# Designing a minibinder for a Taibaiella DUF5655 protein

The target is a DUF5655 domain-containing protein from Taibaiella.

Target sequence: MQNNVTDTALIDAFKAGKSSHSLALFDHLLNICGSIGGTRLYPTKTMIGIGKGDKATVWITQIGKNFVHIVLPFSQAYTDNLCFQKIAQVPGQLQYNHHLRIFNNADLNEEIRHFLRLALDTTPASG

Starting binder sequence: NVIKELADYMNGFSEKELMDYLEMVLHQGNKKLKNMIIEAYEKYPFSKEKAAILKKYAAKMRQ

Folding the sequences together gives this model.
Amino acid sequence: MQNNVTDTALIDAFKAGKSSHSLALFDHLLNICGSIGGTRLYPTKTMIGIGKGDKATVWITQIGKNFVHIVLPFSQAYTDNLCFQKIAQVPGQLQYNHHLRIFNNADLNEEIRHFLRLALDTTPASG
Amino acid sequence: NVIKELADYMNGFSEKELMDYLEMVLHQGNKKLKNMIIEAYEKYPFSKEKAAILKKYAAKMRQ
């Protein structure tokens, strides 16, 4: 069993002082990712990762005032999907960081759930 | 010059975004990317605040 106390402290710090609305969004997002199965959390100093292996493939980078910010690192750019507010290639890497924000539970629609499943069921891109 | 592109990429971040990116790389980045970040930090200018962040993470990545 790894440092569960350290992980708990990191998660608590990430959630501290956030609005009840944004925390409910965060919890709903975690429930959706967990329902895909076999997921675990990768808390860091600044964000919470979610993944099905040794690496996170979904990143929750911010619990904002009324949103949650998500980054999905894929090996290709999904430029035909309007759900992403930004797609940024890491220079020199086959890694495209796809940025999106959810403001309500309904924003976690079939399209977004598809990409969450895609991220959790694929090997993460380098970088 | 991919190293310059990486420096420009990191200079485009807020300090929080830079820390988030470097945390992701520290925990999950490949050795090539870590080495490229170290080289970018050594070769190109950053603000005082970003340079301090990069100095800390570069030291960790050399582990």

All structures and binding effects described here are computed, and none has been measured.

## Y9W

If Y9W were adopted, would it be worth keeping?

Result: Yes, predicted binding improves greatly. In the binder's first helix, Tyr9 rests against the target's Val90 and Pro91, and tryptophan keeps both partners. Its broader ring may cover this nonpolar patch better here, although contacts also shift elsewhere. This variant becomes the current lead.

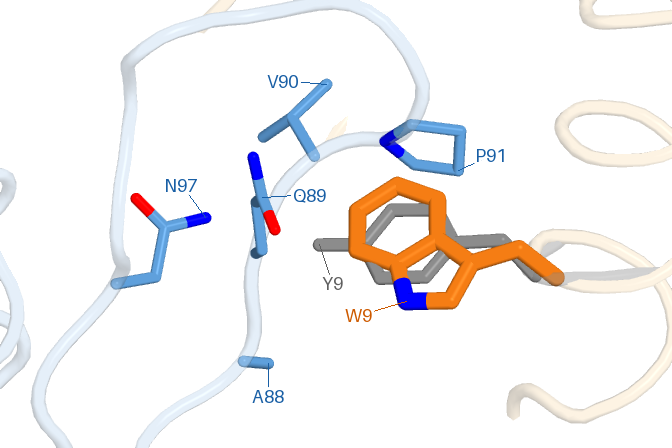
Y9W beside target Val90 and Pro91, with the old side chain gray, the new one orange and target residues blue. These views use one predicted model apiece and draw its polar contacts as dashes; the text follows the consensus of the predictions, so the two can differ.

## L6I + E23Y + M24L

Briefly, what does L6I + E23Y + M24L do to binding?

Result: It severely impairs predicted binding. In the current lead, binder Leu6 touches target Pro91, while Glu23 and Met24 in the second helix meet target Thr44 and Thr46, and Trp59, respectively. The variant cannot be placed reliably on the target, so no single mutation can be blamed. All three are dropped.

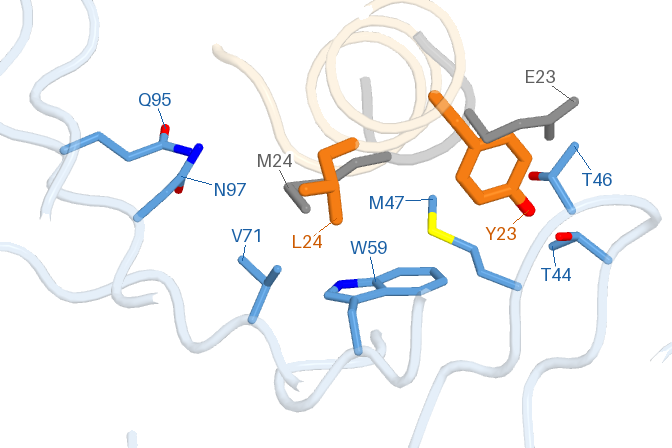
E23Y and M24L near target Thr44, Thr46, Met47 and Trp59.

## W9F

How does W9F change affinity for the target?

Result: It is predicted to lower it sharply. Phenylalanine keeps target Val90 and Pro91 and adds Ala88 and Gln89, but binder His27 loses its packing against target Tyr42 and Lys55. The smaller ring may seat the binder differently. Trp9 stays.

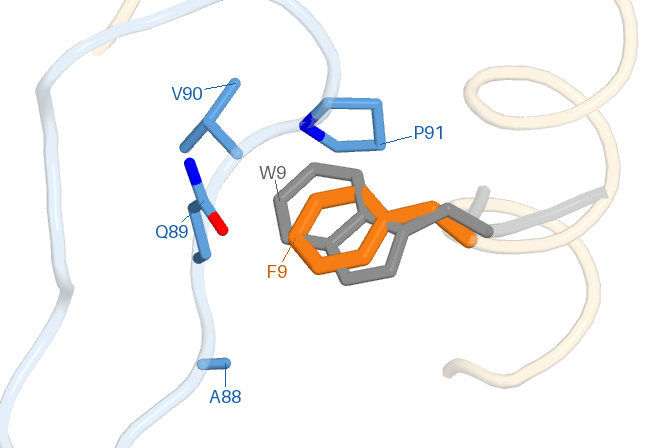
W9F beside target Ala88, Gln89, Val90 and Pro91.

## K32E

Should K32E be a worry for binding?

Result: Yes, predicted binding is much worse. Neither lysine nor glutamate at this third-helix position holds a steady target contact. Binder His27 loses its packing and hydrogen bond with target Ala56, but the contacts do not show how the charge reversal would cause that. Lys32 stays.

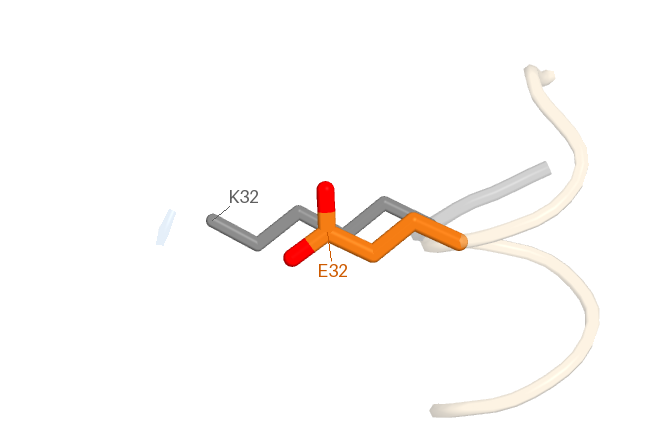
K32E, with no target residue near enough to be drawn.

## Q28W

Would Q28W be worth adopting?

Result: No, predicted binding declines steeply. Binder Gln28, in the second helix, only grazes target Lys55 and Gln95. Tryptophan lies against target Pro73 and hydrogen-bonds to the backbone of Ala56. These new contacts do not explain the loss, and the mutation is discarded.

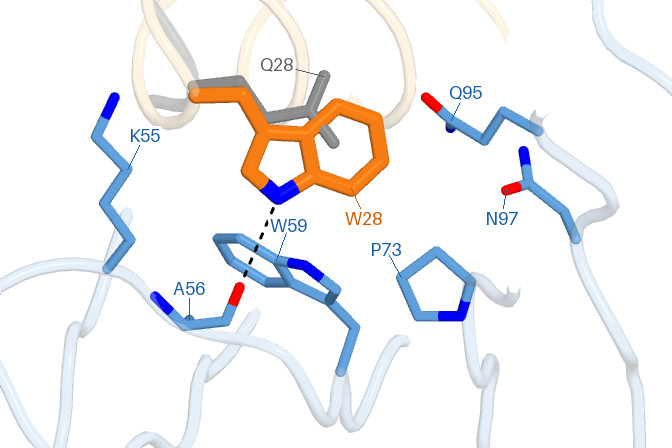
Q28W near target Lys55, Ala56, Pro73 and Gln95.

## K16H

In short, what does K16H mean for binding?

Result: It impairs predicted binding. Lys16, in the binder's second helix, hydrogen-bonds to the backbone of target Thr61, whereas histidine hardly reaches that residue. The long, flexible lysine probably spans the gap better, and it is retained.

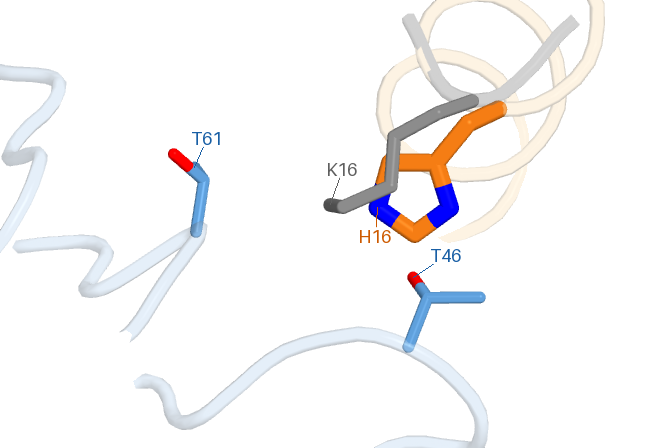
K16H near target Thr46 and Thr61.

## M19K + K34I + A58I

What happens to affinity with M19K + K34I + A58I?

Result: Predicted affinity is essentially unchanged. Binder position 19 brushes target Thr46 as either methionine or lysine. Positions 34 and 58, in the third and fourth helices, make no lasting target contact before or after, which may explain the tolerance. The current lead stands.

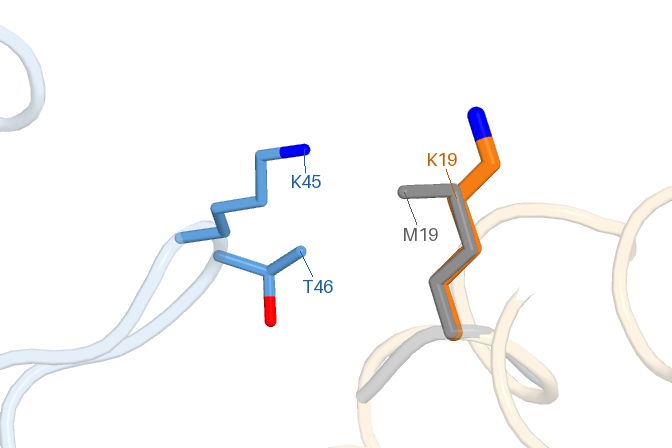
M19K near target Lys45 and Thr46.

## M19Q + E23S + N30Y

Is M19Q + E23S + N30Y cause for concern?

Result: Yes, binding is predicted to worsen greatly. Binder Gln19 only skims target Thr46, as methionine does. Ser23 trades glutamate's packing against target Thr44 and Thr46 for a hydrogen bond to Thr46.

In a binder loop, Asn30 lightly touches target Gln93 and Ser126, while tyrosine lies along Ala125, Ser126 and Gly127 and hydrogen-bonds to the Ala125 backbone. That chain end may be too mobile to offer much grip, but the three effects cannot be separated. None is kept.

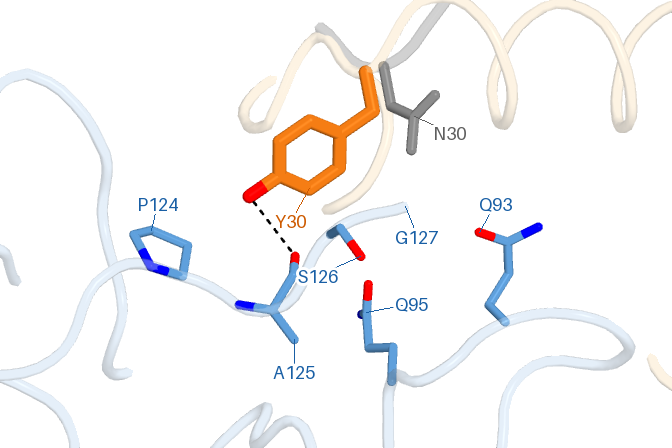
N30Y near target Gln93, Ala125, Ser126 and Gly127.

## H27N

Would adopting H27N help binding?

Result: Not especially, as predicted binding barely changes. Binder His27, in the second helix, packs against target Tyr42, Lys55, Ala56 and Trp59, with hydrogen bonds to Lys55 and the Ala56 backbone. Asparagine, also compact and polar, keeps all but the Tyr42 contact and the Lys55 bond. New hydrogen bonds from binder Gln28 and Asn30 to target Gln95 and Gln93 may compensate. His27 stays.

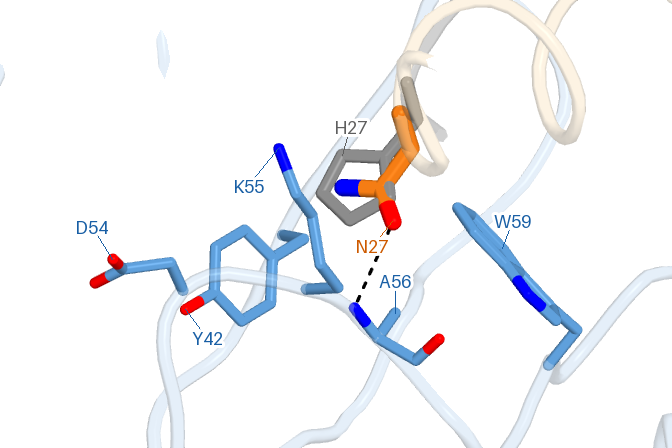
H27N among target Tyr42, Lys55, Ala56 and Trp59.

## E23Y + H27N + M36Q

Briefly, how does binding fare with E23Y + H27N + M36Q?

Result: It falls heavily in the prediction. Binder Tyr23 keeps target Thr44 but exchanges Thr46 for Met47 and Trp59, and Asn27 behaves as before. In the third helix, Gln36 replaces methionine's faint contacts with target Pro91 and Gln93 with a hydrogen bond to Gln93. Since H27N alone is neutral, suspicion falls on the other mutations or the combination. The variant is set aside.

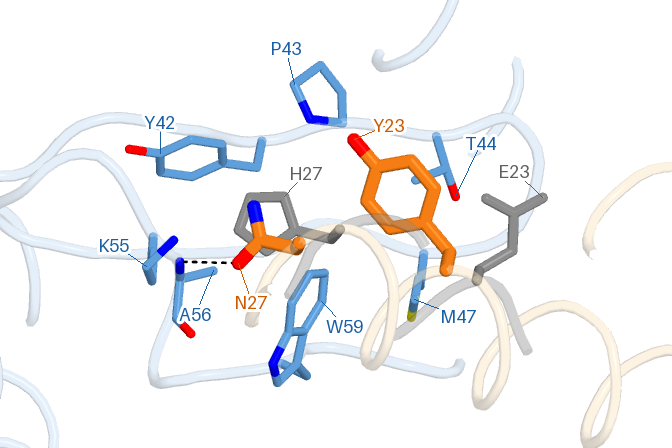
H27N and E23Y near target Thr44, Met47, Ala56 and Trp59.

## E23D

How does E23D affect affinity?

Result: It is expected to lower it greatly. Binder Glu23 lies against target Thr44 and Thr46, but with aspartate no dependable bound arrangement emerges. The charge is the same, so glutamate's extra carbon of reach probably matters. Glu23 remains.

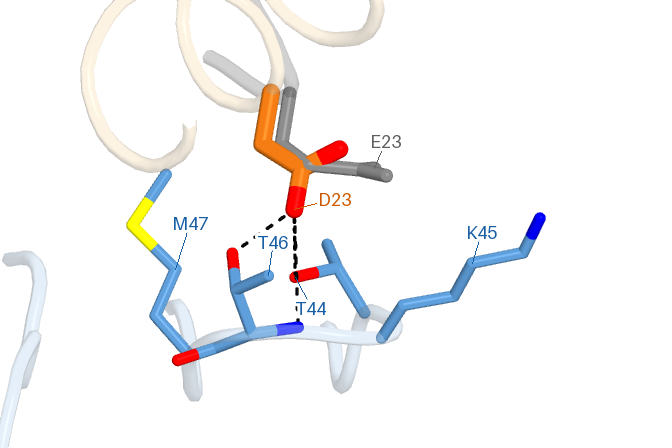
E23D near target Thr44, Lys45 and Thr46.

## W9V

Is there reason to worry about W9V?

Result: Yes, predicted binding worsens. Unlike tryptophan, the small valine touches target Pro91 but misses Val90. Binder Asp20 also loses its hydrogen bond to target Thr46, while binder Glu17 gains a salt bridge to target Lys86. The decline is milder than with W9F, so size alone cannot explain this position. Trp9 is retained.

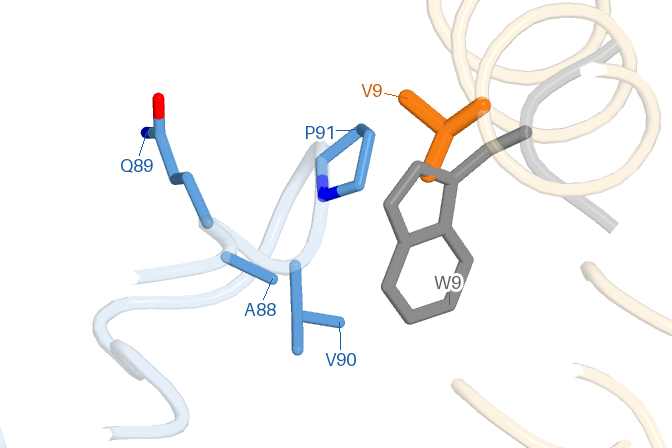
W9V near target Val90 and Pro91.

## Q28N

If Q28N were made, would it be worth keeping?

Result: No, predicted binding declines sharply. The shorter amide settles against target Lys55, which glutamine only grazes. As with Q28W, binder Met24 gains a contact with target Met47, perhaps reflecting a shifted helix, but the cause of the loss is unclear. Gln28 stays.

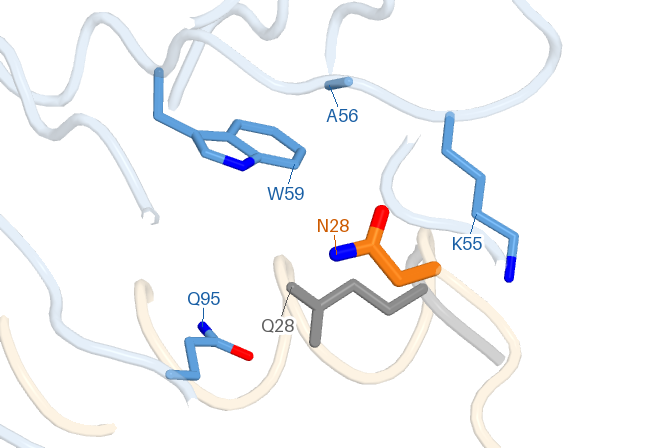
Q28N near target Lys55, Ala56 and Gln95.

## M24V

In brief, what is the effect of M24V on binding?

Result: It strongly impairs predicted binding. Valine keeps methionine's contact with target Trp59 and adds Met47, but binder Glu23 loses target Thr44 and binder His27 loses its packing against target Tyr42 and Lys55. A short, branched side chain, less suited to a helix, may disturb its neighbours. Met24 is kept.

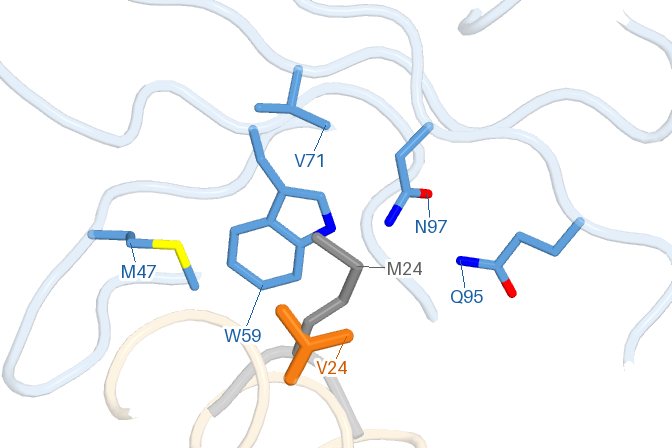
M24V beside target Met47 and Trp59.

## M19Q

How does M19Q alone change affinity?

Result: Predicted affinity drops steeply. Either side chain just brushes target Thr46, yet binder Asp20 loses its hydrogen bond to that residue and binder His27 loses packing against target Tyr42 and Lys55. Lysine is tolerated here in a combined variant, so polarity alone is an unlikely explanation. Met19 remains.

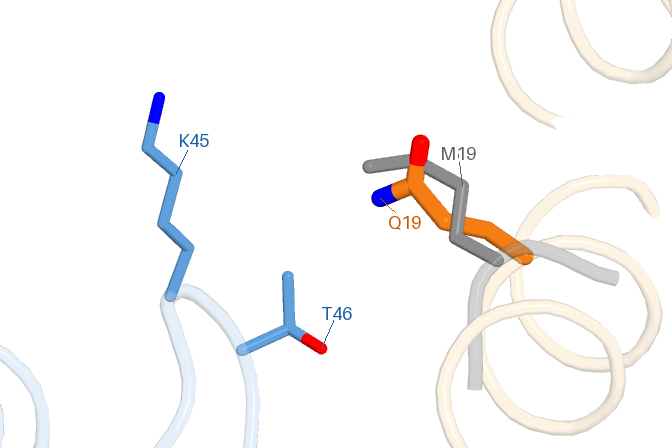
M19Q near target Lys45 and Thr46.

## E23H

Should E23H raise concern about binding?

Result: Yes, binding is predicted to weaken. Histidine preserves glutamate's packing against target Thr44 and Thr46, so those contacts do not explain the decline. Losing a negative charge near target Lys45 may contribute, although E23D suggests that charge is not enough. Glu23 stays.

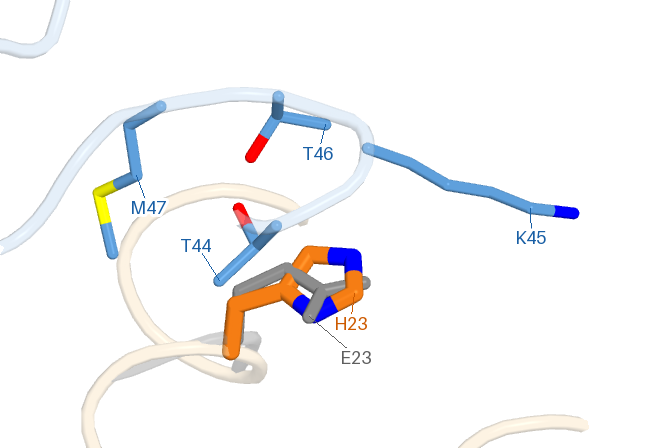
E23H near target Thr44, Lys45 and Thr46.

## W9F + K32E + A52E

Would W9F + K32E + A52E be worth adopting?

Result: Yes, predicted binding improves. Binder Phe9 holds target Val90 and Pro91 as tryptophan does. Glu32 now grazes target Gln93, to which binder Asn30 gains a hydrogen bond. Position 52, in the fourth helix, has no steady target contact before or after.

W9F and K32E each cause a large predicted loss alone, and A52E is untested alone, so the gain belongs to the combination. The contacts offer little explanation for this reversal. The variant becomes the current lead.

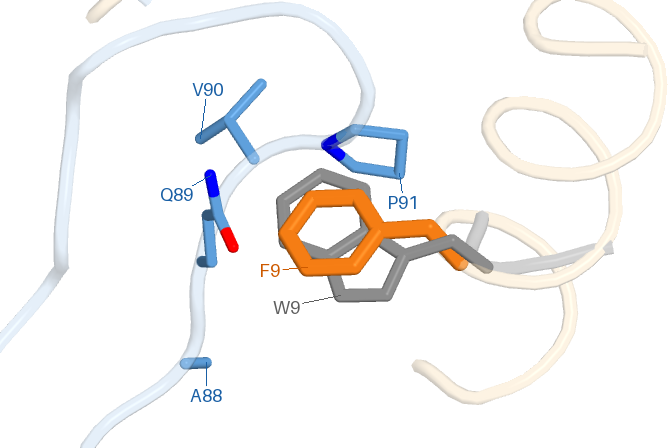
W9F beside target Ala88, Gln89, Val90 and Pro91.

## Y21F

Briefly, what does Y21F do for binding?

Result: It improves predicted binding. In the binder's second helix, both Tyr21 and Phe21 pack against target Val90. Removing the hydroxyl keeps the ring and may avoid burying a polar group at a nonpolar surface. The mutation is carried forward.

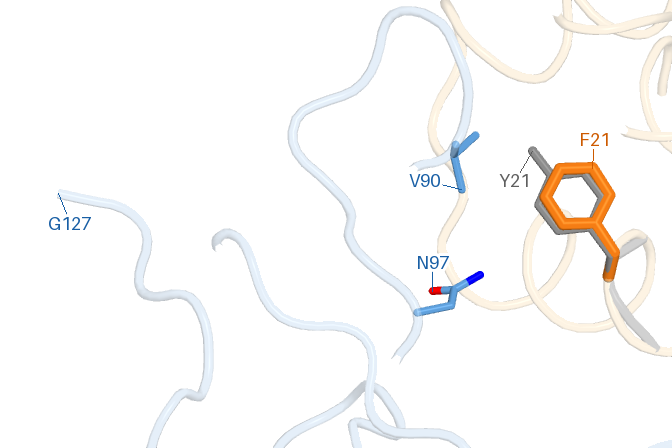
Y21F near target Val90, Asn97 and Gly127.

## What this target wants from a binder

The best design carries Y9F + Y21F + K32E + A52E relative to the start. It is predicted to bind far better, with a confidently modelled interface.

Final binder sequence: NVIKELADFMNGFSEKELMDFLEMVLHQGNKELKNMIIEAYEKYPFSKEKAEILKKYAAKMRQ

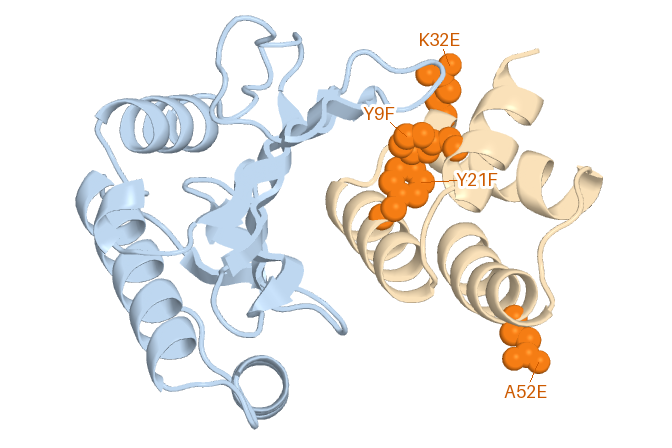
The final complex, with the target pale blue, the binder pale orange and side chains that differ from the start as orange spheres.

The predictions favor nonpolar cover for target Val90 and Pro91, supplied by binder Val2, Leu6, Phe9, Phe21 and Leu33, with Glu5 alongside. Position 9 does best with an aromatic ring, though which ring depends on the rest of the sequence. Position 21 prefers phenylalanine to tyrosine.

Along the binder's second helix, they favor a long Lys16 reaching the backbone of target Thr61, Asp20 hydrogen-bonding to target Thr46, Glu23 against target Thr44 and a flexible Met24 against target Trp59. Position 27 accepts histidine or asparagine, both of which bond to the backbone of target Ala56. In the following loop, binder Asn30 bonds to target Gln93.

The predictions argue against shortening or replacing binder Lys16, Glu23, Met24 or Gln28, and against glutamine at position 19. They also caution against judging a mutation by added contacts, or assuming that its effect alone will hold in combination.